Substitutions in an antibody Fv against an EthD domain-containing protein

The binder, an antibody Fv, covered an alanine-rich loop and neighbouring strands of an EthD domain-containing protein from leotiomyceta. Every structure and binding effect described here, however plausible, was computed rather than measured.

Target: MATLLTLLYPIPAAGAATFDVDYYLNKHIPLARDAWSKYGLTKWSVVKLSPDTGYALQTIMFWDSPQSLGKAMQEAGAEVMGDLKNFSTEKPVVIQGVIAAGNMD

Starting binder: VH: QVQLLESGGKLVKPGGSLRLSCAASGFTSSNSLMIWIRQAPGKGLEWISYIDSSSDIKIYADSLMGRFTISRDNAKNSLYLQMNSLRTEDTAVYYCARFDRDEDPPYGRYTIKRHWGQGTLVTVSS VL: DIVMTQSPLSLPVTPGEPASISCRSSQSLLYRDGNNYLEWYLQKPGQSPQLLIYLASNRASGVPDRFSGSGSGTDFTLKISRVEAEDAGVYYCMQAVQPTLTFGGGTKVEIK

Folding the sequences together gives this model.
């Protein structure tokens, strides 16, 4: 069953810090793609969100199965998650689920 | 040395429009919030709006949403405030500010920096 | 929005004496990273505001050590151990814990 992983990065407190979008797109995303593509990551997108949502940025990742996602996290998750400190002062909200319907080829 | 210089403040009639500018120079960090703050004569400070470095996040004070628009031109190192439907209570000195954070050794430590311009006076009067 | 209440509104001080300014917030300024996002500013006559204290207790660069900040949650204090003539002006607290910013009403410090 195809699995969706969603990461939501909140708009930080005005005093806390900014999110380094350039590093995220040009360094972090390639790191994650390279680390996880052999574990069944099939598609991904990064979405800049409207500020009225309370979130700045959303990353959507498609996986062959929950087992593929689980193995990716177990085998290479520390490398990818360890890079968080280089672009964000806050952890994202992480949501996963099995795709019930869609037409994403 | 960081320098911020506001311009465009003048006398405007109620219902009018005005665009303020802020020229910024001397900073080394690309990640910053650029901010408009105002101070009515003899009154305290009131935050208006801020914009992040990529112009993806634009936040406005609730009472002013819809009348004012913040924008930024990174090629010119400039911040703008478009003010429409001006009211007499919008009379104030308008400050441009920059909120920065510098990483300091050792790793994981940082210094908060705040830079303010000199202000530009907007008067809304019949 | 979080309401920021300062006291006193006016504070006449004899040079060399201590001064204390209170700031109270309607909601906690403690953020999920463990920091209190409260800043103190001084606006000297005819000047723009300047940062004195960030994260409730950290002195900004170049700020004399006679300035100190303390407090947590909703109650914060700025202390000046020995007031000098150049300390005259209006002091503001500001919360930066939300995506929005809110200032206190100000405390005017006058040197007698």
């Amino acid at each position: 069953m195809a699995t969706l992983l969603t990461l939501l990065y909140p708009i930080p407190a005005a005093g806390a810090a900014t999110f380094d979008v350039d590093y995220y797109l040009n360094k972090h995303i390639p790191l994650a793609r390279d680390a996880w593509s052999k574990y069944g990551l099939t598609k991904w997108s990064v979405v800049k969100l409207s500020p009225d949502t309370g979130y700045a940025l959303q990353t959507i990742m498609f996986w062959d199965s929950p087992q593929s996602l689980g193995k990716a996290m177990q085998e290479a998750g520390a490398e990818v998650m360890g890079d968080l400190k280089n672009f964000s002062t806050e952890k994202p909200v992480v949501i996963q689920g099995v795709i019930a319907a869609g037409n994403m080829d | 040395q960081v320098q911020l210089l506001e311009s465009g403040g003048k006398l405007v009639k109620p219902g009018g429009s005005l665009r303020l500018s802020c020229a910024a120079s001397g900073f080394t960090s690309s990640n910053s919030l650029m901010i408009w703050i105002r101070q009515a004569p003899g009154k305290g400070l009131e935050w208006i709006s801020y914009i992040d470095s990529s112009s993806d996040i634009k936040i406005y004070a609730d009472s002013l949403m819809g009348r004012f628009t913040i924008s930024r031109d990174n090629a010119k190192n400039s911040l703008y405030l478009q003010m429409n439907s001006l009211r007499t209570e919008d009379t104030a000195v308008y400050y441009c500010a920059r909120f920065d954070r510098d990483e300091d050794p050792p790793y994981g430590r940082y210094t908060i920096k705040r830079h303010w311009g000199q202000g530009t006076l907007v008067t809304v009067s019949s | 929005d979080i309401v920021m209440t300062q006291s006193p509104l006016s504070l006449p001080v004899t040079p060399g004496e201590p001064a204390s300014i209170s700031c109270r917030s309607s909601q906690s300024l403690l953020y999920r990273d463990g920091n209190n996002y409260l800043e103190w500013y001084l606006q000297k006559p005819g000047q723009s505001p300047q940062l004195l204290i960030y994260l409730a207790s950290n002195r900004a660069s170049g700020v004399p050590d006679r300035f100190s900040g303390s407090g947590s949650g909703t109650d914060f204090t700025l202390k000046i151990s020995r007031v000098e003539a150049e300390d005259a002006g209006v002091y503001y607290c500001m919360q930066a814990v939300q995506p929005t910013l809110t200032f206190g009403g100000g405390t005017k410090v006058e040197i007698k």

Numbering is sequential along each chain. Binder residues are marked heavy or light, and unmarked residues belong to the target. At the start, both chains gathered around the loop from Ile11 to Thr18, with salt bridges to Lys48 and Glu90 on its flanks. Each variant was built from, and compared with, the best design so far, called the incumbent.

1. The light Y37S and V97I variant was predicted to bind less tightly than the incumbent. Light Tyr37 had rested against Gly15 and Ala16, while light Val97 only grazed Ala13. The variant could not be placed reliably, so its contacts were unknown, but serine was probably too short to replace the ring.

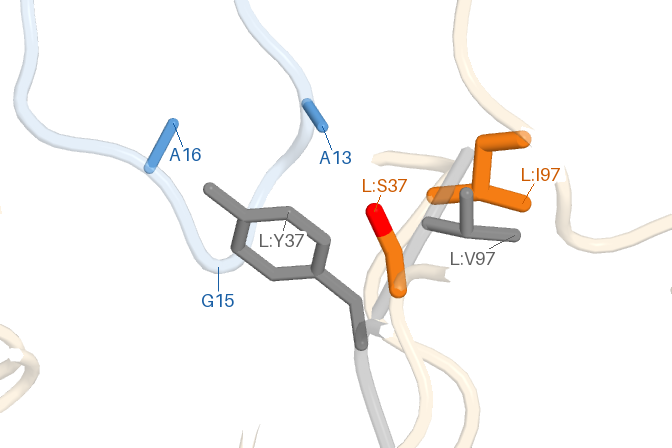
Light Y37S and V97I near target Ala13, Gly15 and Ala16, with old side chains gray, new ones orange and target residues blue. Only one of the repeated predictions is pictured each time, with dashes for its possible hydrogen bonds; the text counts only contacts that most of the models share.

2. Heavy D56F with light R32S and A96L brought a large predicted gain, and this variant became the incumbent. Heavy Asp56 had formed a salt bridge with Lys48. Phenylalanine instead nestled against Val21, Lys48, Ala56 and Leu57, and its backbone hydrogen-bonded to Lys48. Light Ser32 swapped a salt bridge to Glu90 for a hydrogen bond, and light Leu96 added packing on Ala14 and Gly15 while keeping its backbone bonds to both. Burying nonpolar surface plausibly outweighed the lost charge pairs, although no substitution was tested alone.

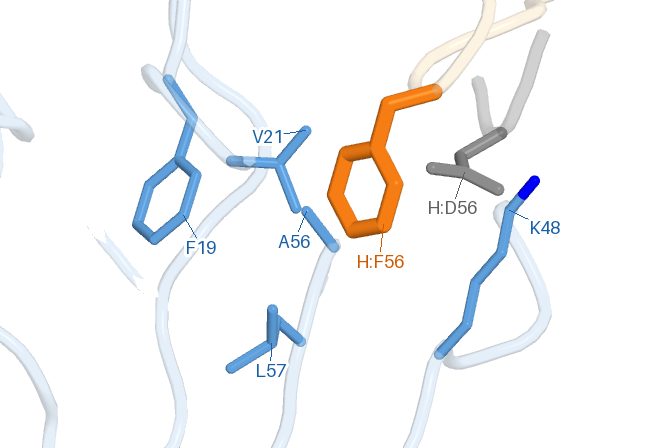
Heavy D56F among target Phe19, Val21, Lys48, Ala56 and Leu57.

3. For heavy N31L and F56I with light Y31Q, the computed result was a large loss. No dependable pose emerged. Heavy Asn31 had only brushed Thr18, but heavy Phe56 had covered the nonpolar patch, and light Tyr31 had packed against the loop and hydrogen-bonded to Glu90 and the Ala13 backbone. Removing both rings probably cost too much.

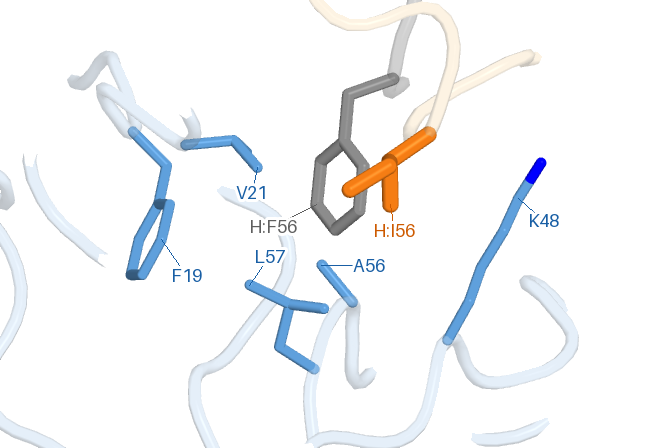
Heavy F56I beside target Val21, Lys48, Ala56 and Leu57.

4. The light Y31E and Y37N variant was expected to bind far less tightly than the incumbent. Light Glu31 lost the tyrosine's packing and hydrogen bonds, merely skimming Ala13, and light Asn37 scarcely reached Gly15. Small loop residues offer little surface, which broad rings probably cover best. Glutamate may also have been repelled by Glu90.

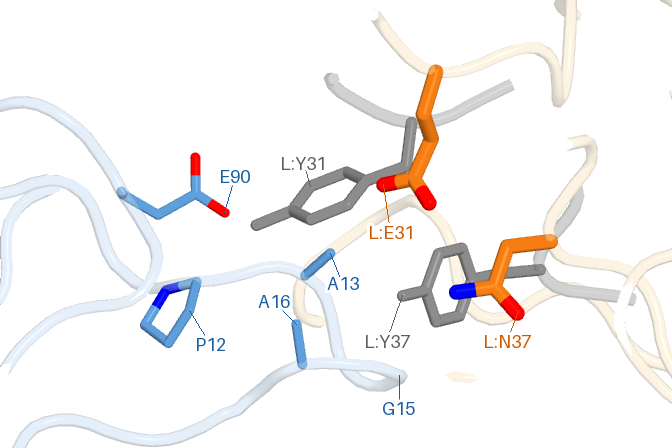
Light Y31E and Y37N near target Ala13, Gly15, Ala16 and Glu90.

5. Heavy S32N and K58I with light V97N produced a predicted gain, and all were carried forward. Before and after, heavy position 32 had no lasting contact, heavy 58 grazed Pro51 and light 97 grazed Ala13. Heavy Arg101 regained packing on Ala17, lost in variant 2, but the substituted residues' own contacts did not explain the improvement.

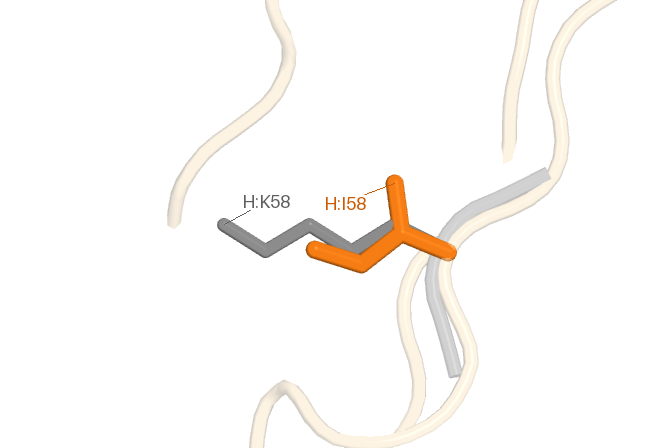
Heavy K58I, with no target residue near enough to draw.

6. With heavy S53R and F99L and light T100P, modelled binding fell below the incumbent's. None of the original residues had touched the target steadily. Heavy Leu99 now met Gly15, heavy Arg53 brushed Thr18, and light Pro100 stayed clear. Despite some new contacts elsewhere, heavy Tyr50 left Ala14, light Tyr37 left Gly15, and light Leu96 lost its backbone bond to Gly15. The grip on the loop had apparently been disturbed.

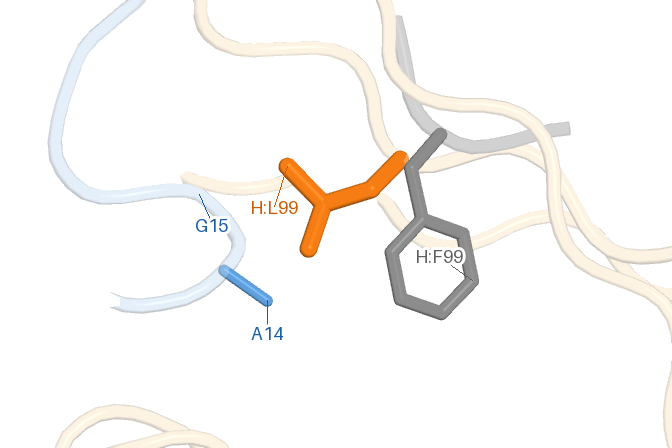
Heavy F99L next to target Ala14 and Gly15.

7. The heavy S55R, F56W and Y110N variant was predicted to bind more weakly than the incumbent. Heavy Trp56 reached Val47 but gave up Phe19 and Ala56, and the backbone bond to Lys48 passed to heavy Arg55. Heavy Asn110 lost a faint contact with Gly15, and heavy Ile57 left Pro12. The larger ring may have fitted the patch less well.

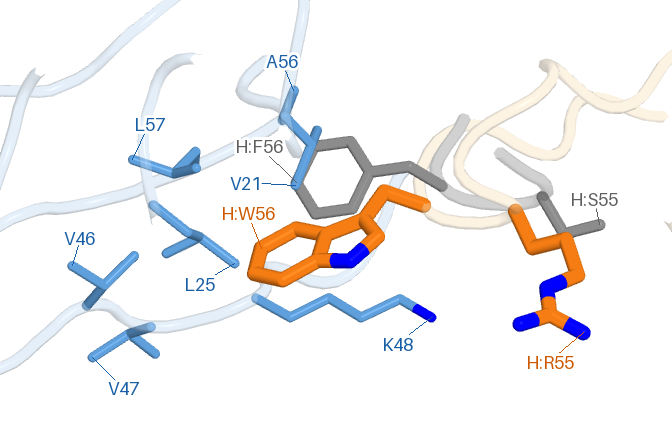
Heavy F56W and S55R near target Val21, Val47, Lys48, Ala56 and Leu57.

8. Heavy Y50F and F56S with light L96M led to a large computed loss. Heavy Phe50 still lay against Ala14, and light Met96 kept leucine's contacts. Heavy Ser56, however, retained only Val21, and the binder shifted on the target. Uncovering the patch was the likeliest cause.

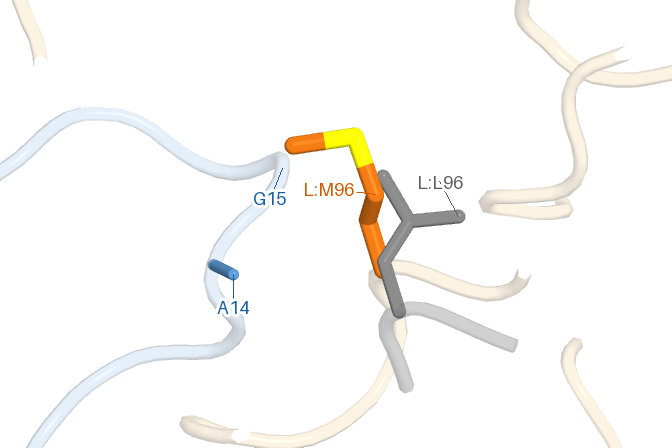
Light L96M against target Ala14 and Gly15.

9. For heavy S53R and Y110I, the predicted result was a gain, making this variant the incumbent. Heavy position 53 had no steady contact before or after, and heavy Ile110 lost the tyrosine's slight touch on Gly15, so the contacts offered no explanation. S53R had also appeared in variant 6, a reminder that a group's outcome says little about each member.

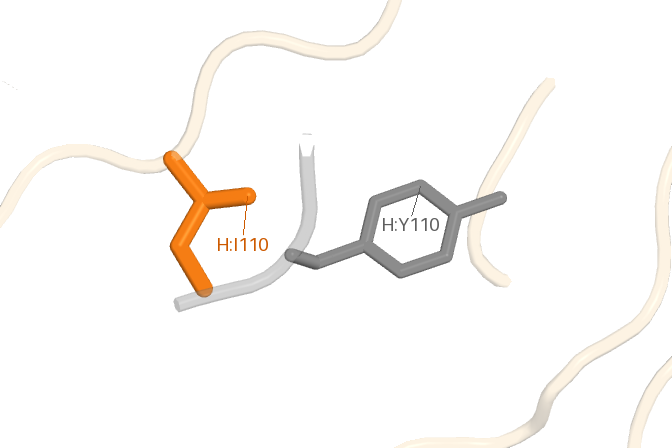
Heavy Y110I, with the old binder laid onto the new pose and no target residue near enough to draw.

10. The heavy N31H and F56E variant was expected to bind much less tightly than the incumbent. Heavy Asn31 had by now come to pack on Ala17 and hydrogen-bond to Thr18, whereas histidine only grazed Thr18. Heavy Glu56 restored a salt bridge to Lys48 but abandoned Ala56 and Leu57. The charge pair evidently could not offset these combined losses.

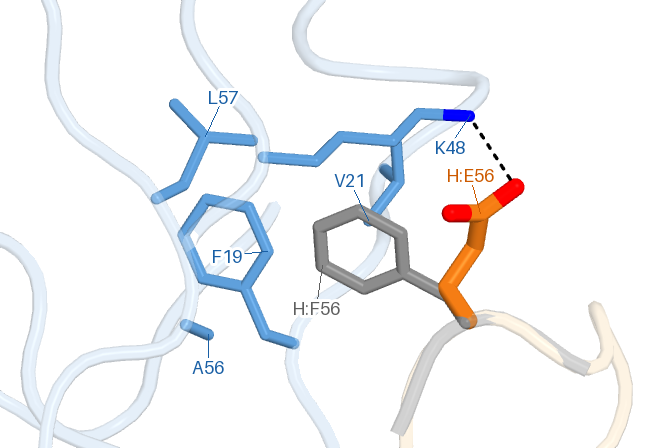
Heavy F56E beside target Val21, Lys48, Ala56 and Leu57.

11. Heavy R101V with light N97F caused a large drop in predicted binding. Heavy Arg101 had lain along Ala16 and Ala17 and hydrogen-bonded to the Gly15 backbone. Valine, short and without a side-chain donor, made no lasting contact. Light Phe97 only brushed Ala13, as asparagine had, making the missing arginine the likelier cause.

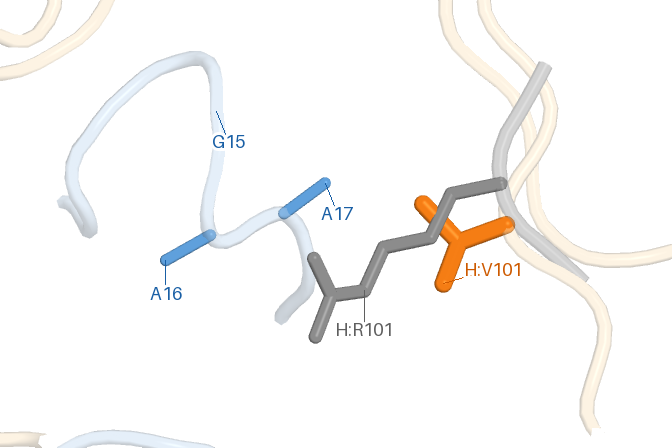
Heavy R101V near target Gly15, Ala16 and Ala17.

12. For heavy S54N, F56E and I59V, computed binding was far below the incumbent's. Heavy Glu56 again paired with Lys48 but packed only on Val21. The shorter heavy Val59 hardly reached Ile11, which isoleucine had pressed against, and heavy position 54 stayed peripheral. Lost nonpolar contact again seemed to outweigh a salt bridge.

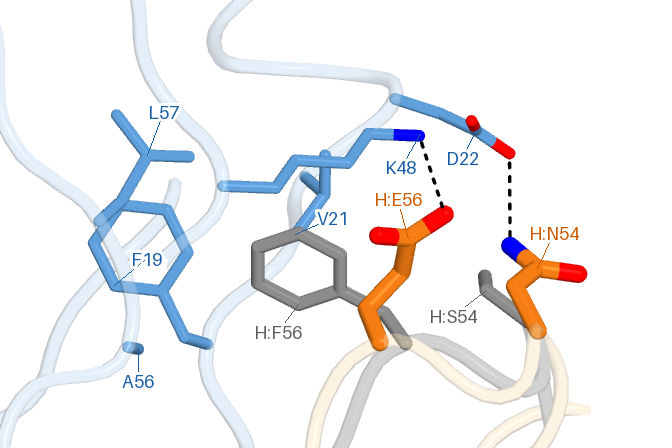
Heavy F56E and S54N near target Val21, Asp22, Lys48, Ala56 and Leu57.

13. The heavy F56N and R101Y variant was predicted to bind far more weakly than the incumbent. Heavy Tyr101 still covered the loop, hydrogen-bonding to the backbone of Ala14 instead of Gly15, and heavy Arg53 gained a salt bridge to Asp20. Heavy Asn56 hydrogen-bonded to Lys48 but packed on Val21 alone, so the exposed patch was the more probable culprit.

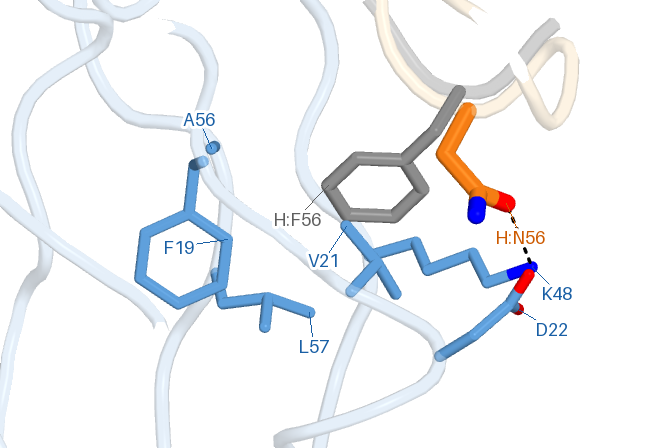
Heavy F56N among target Val21, Lys48, Ala56 and Leu57.

14. Heavy N31Y and S55Q resulted in a large modelled loss. Heavy Tyr31 packed on Ala17 and Thr18 but lacked asparagine's hydrogen bond. Heavy Gln55, replacing a serine that had grazed Lys48, took over the backbone bond to that residue from heavy Phe56, which also left Ala56. As in variant 7, a longer neighbour may have unsettled heavy position 56.

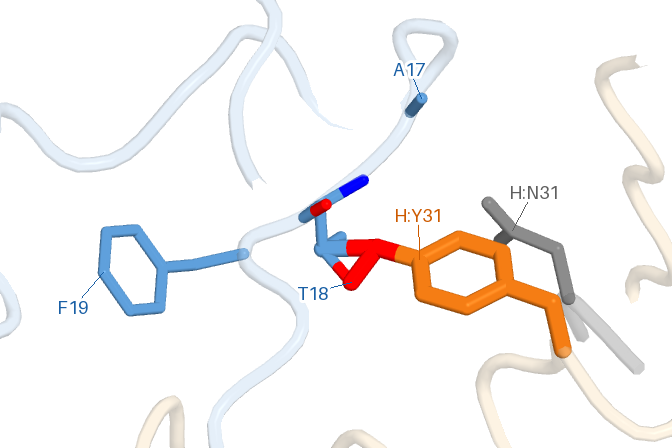
Heavy N31Y beside target Ala17, Thr18 and Phe19.

15. For heavy I57S and I59H with light L96I, the predicted result was a loss. Heavy Ser57 gave up isoleucine's packing on Pro12 and Ala56, while heavy His59 still met Ile11. Light Ile96 kept leucine's contacts, though light Leu101 left Ala14. Thinner nonpolar cover was a plausible reason.

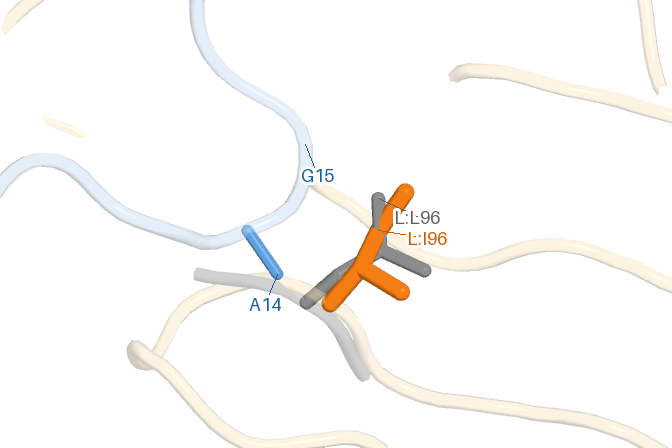
Light L96I against target Ala14 and Gly15.

Variant 9 was the best overall, with a confidently modelled interface and far stronger predicted binding than the start. It carried heavy S32N, S53R, D56F, K58I and Y110I, and light R32S, A96L and V97N.

Final binder: VH: QVQLLESGGKLVKPGGSLRLSCAASGFTSSNNLMIWIRQAPGKGLEWISYIDRSSFIIIYADSLMGRFTISRDNAKNSLYLQMNSLRTEDTAVYYCARFDRDEDPPYGRITIKRHWGQGTLVTVSS VL: DIVMTQSPLSLPVTPGEPASISCRSSQSLLYSDGNNYLEWYLQKPGQSPQLLIYLASNRASGVPDRFSGSGSGTDFTLKISRVEAEDAGVYYCMQLNQPTLTFGGGTKVEIK

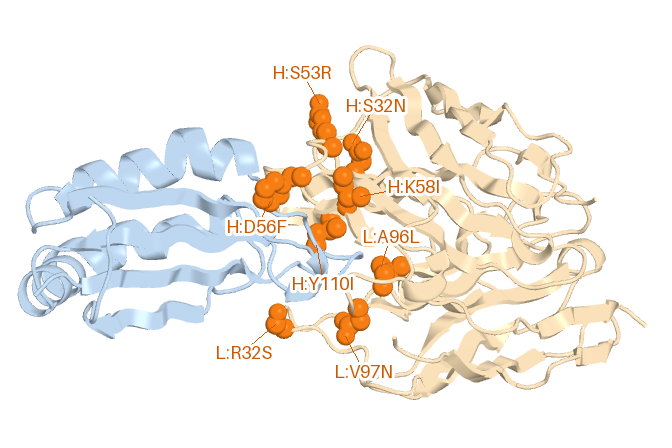
The final complex, with the target pale blue, the binder pale orange and side chains that differ from the start as orange spheres.

The predictions favor covering two neighbouring surfaces. For the patch of Val21, Lys48, Ala56 and Leu57, they favor phenylalanine at heavy 56, with isoleucines at heavy 57 and 59 extending the cover to Pro12 and Ile11. For the loop, they favor tyrosines at light 31 and 37, leucine at light 96, a long hydrogen-bond donor such as arginine at heavy 101, and asparagine at heavy 31. Backbone bonds from light 96 and 98 appear worth preserving, as does packing around Ala14 by heavy Leu33, heavy Tyr50 and light Leu101.

The predictions disfavor trading the heavy 56 ring for a polar partner to Lys48, replacing the light tyrosines with smaller polar residues, and lengthening heavy 55. Because substitutions always came in groups, each of these preferences remains an inference.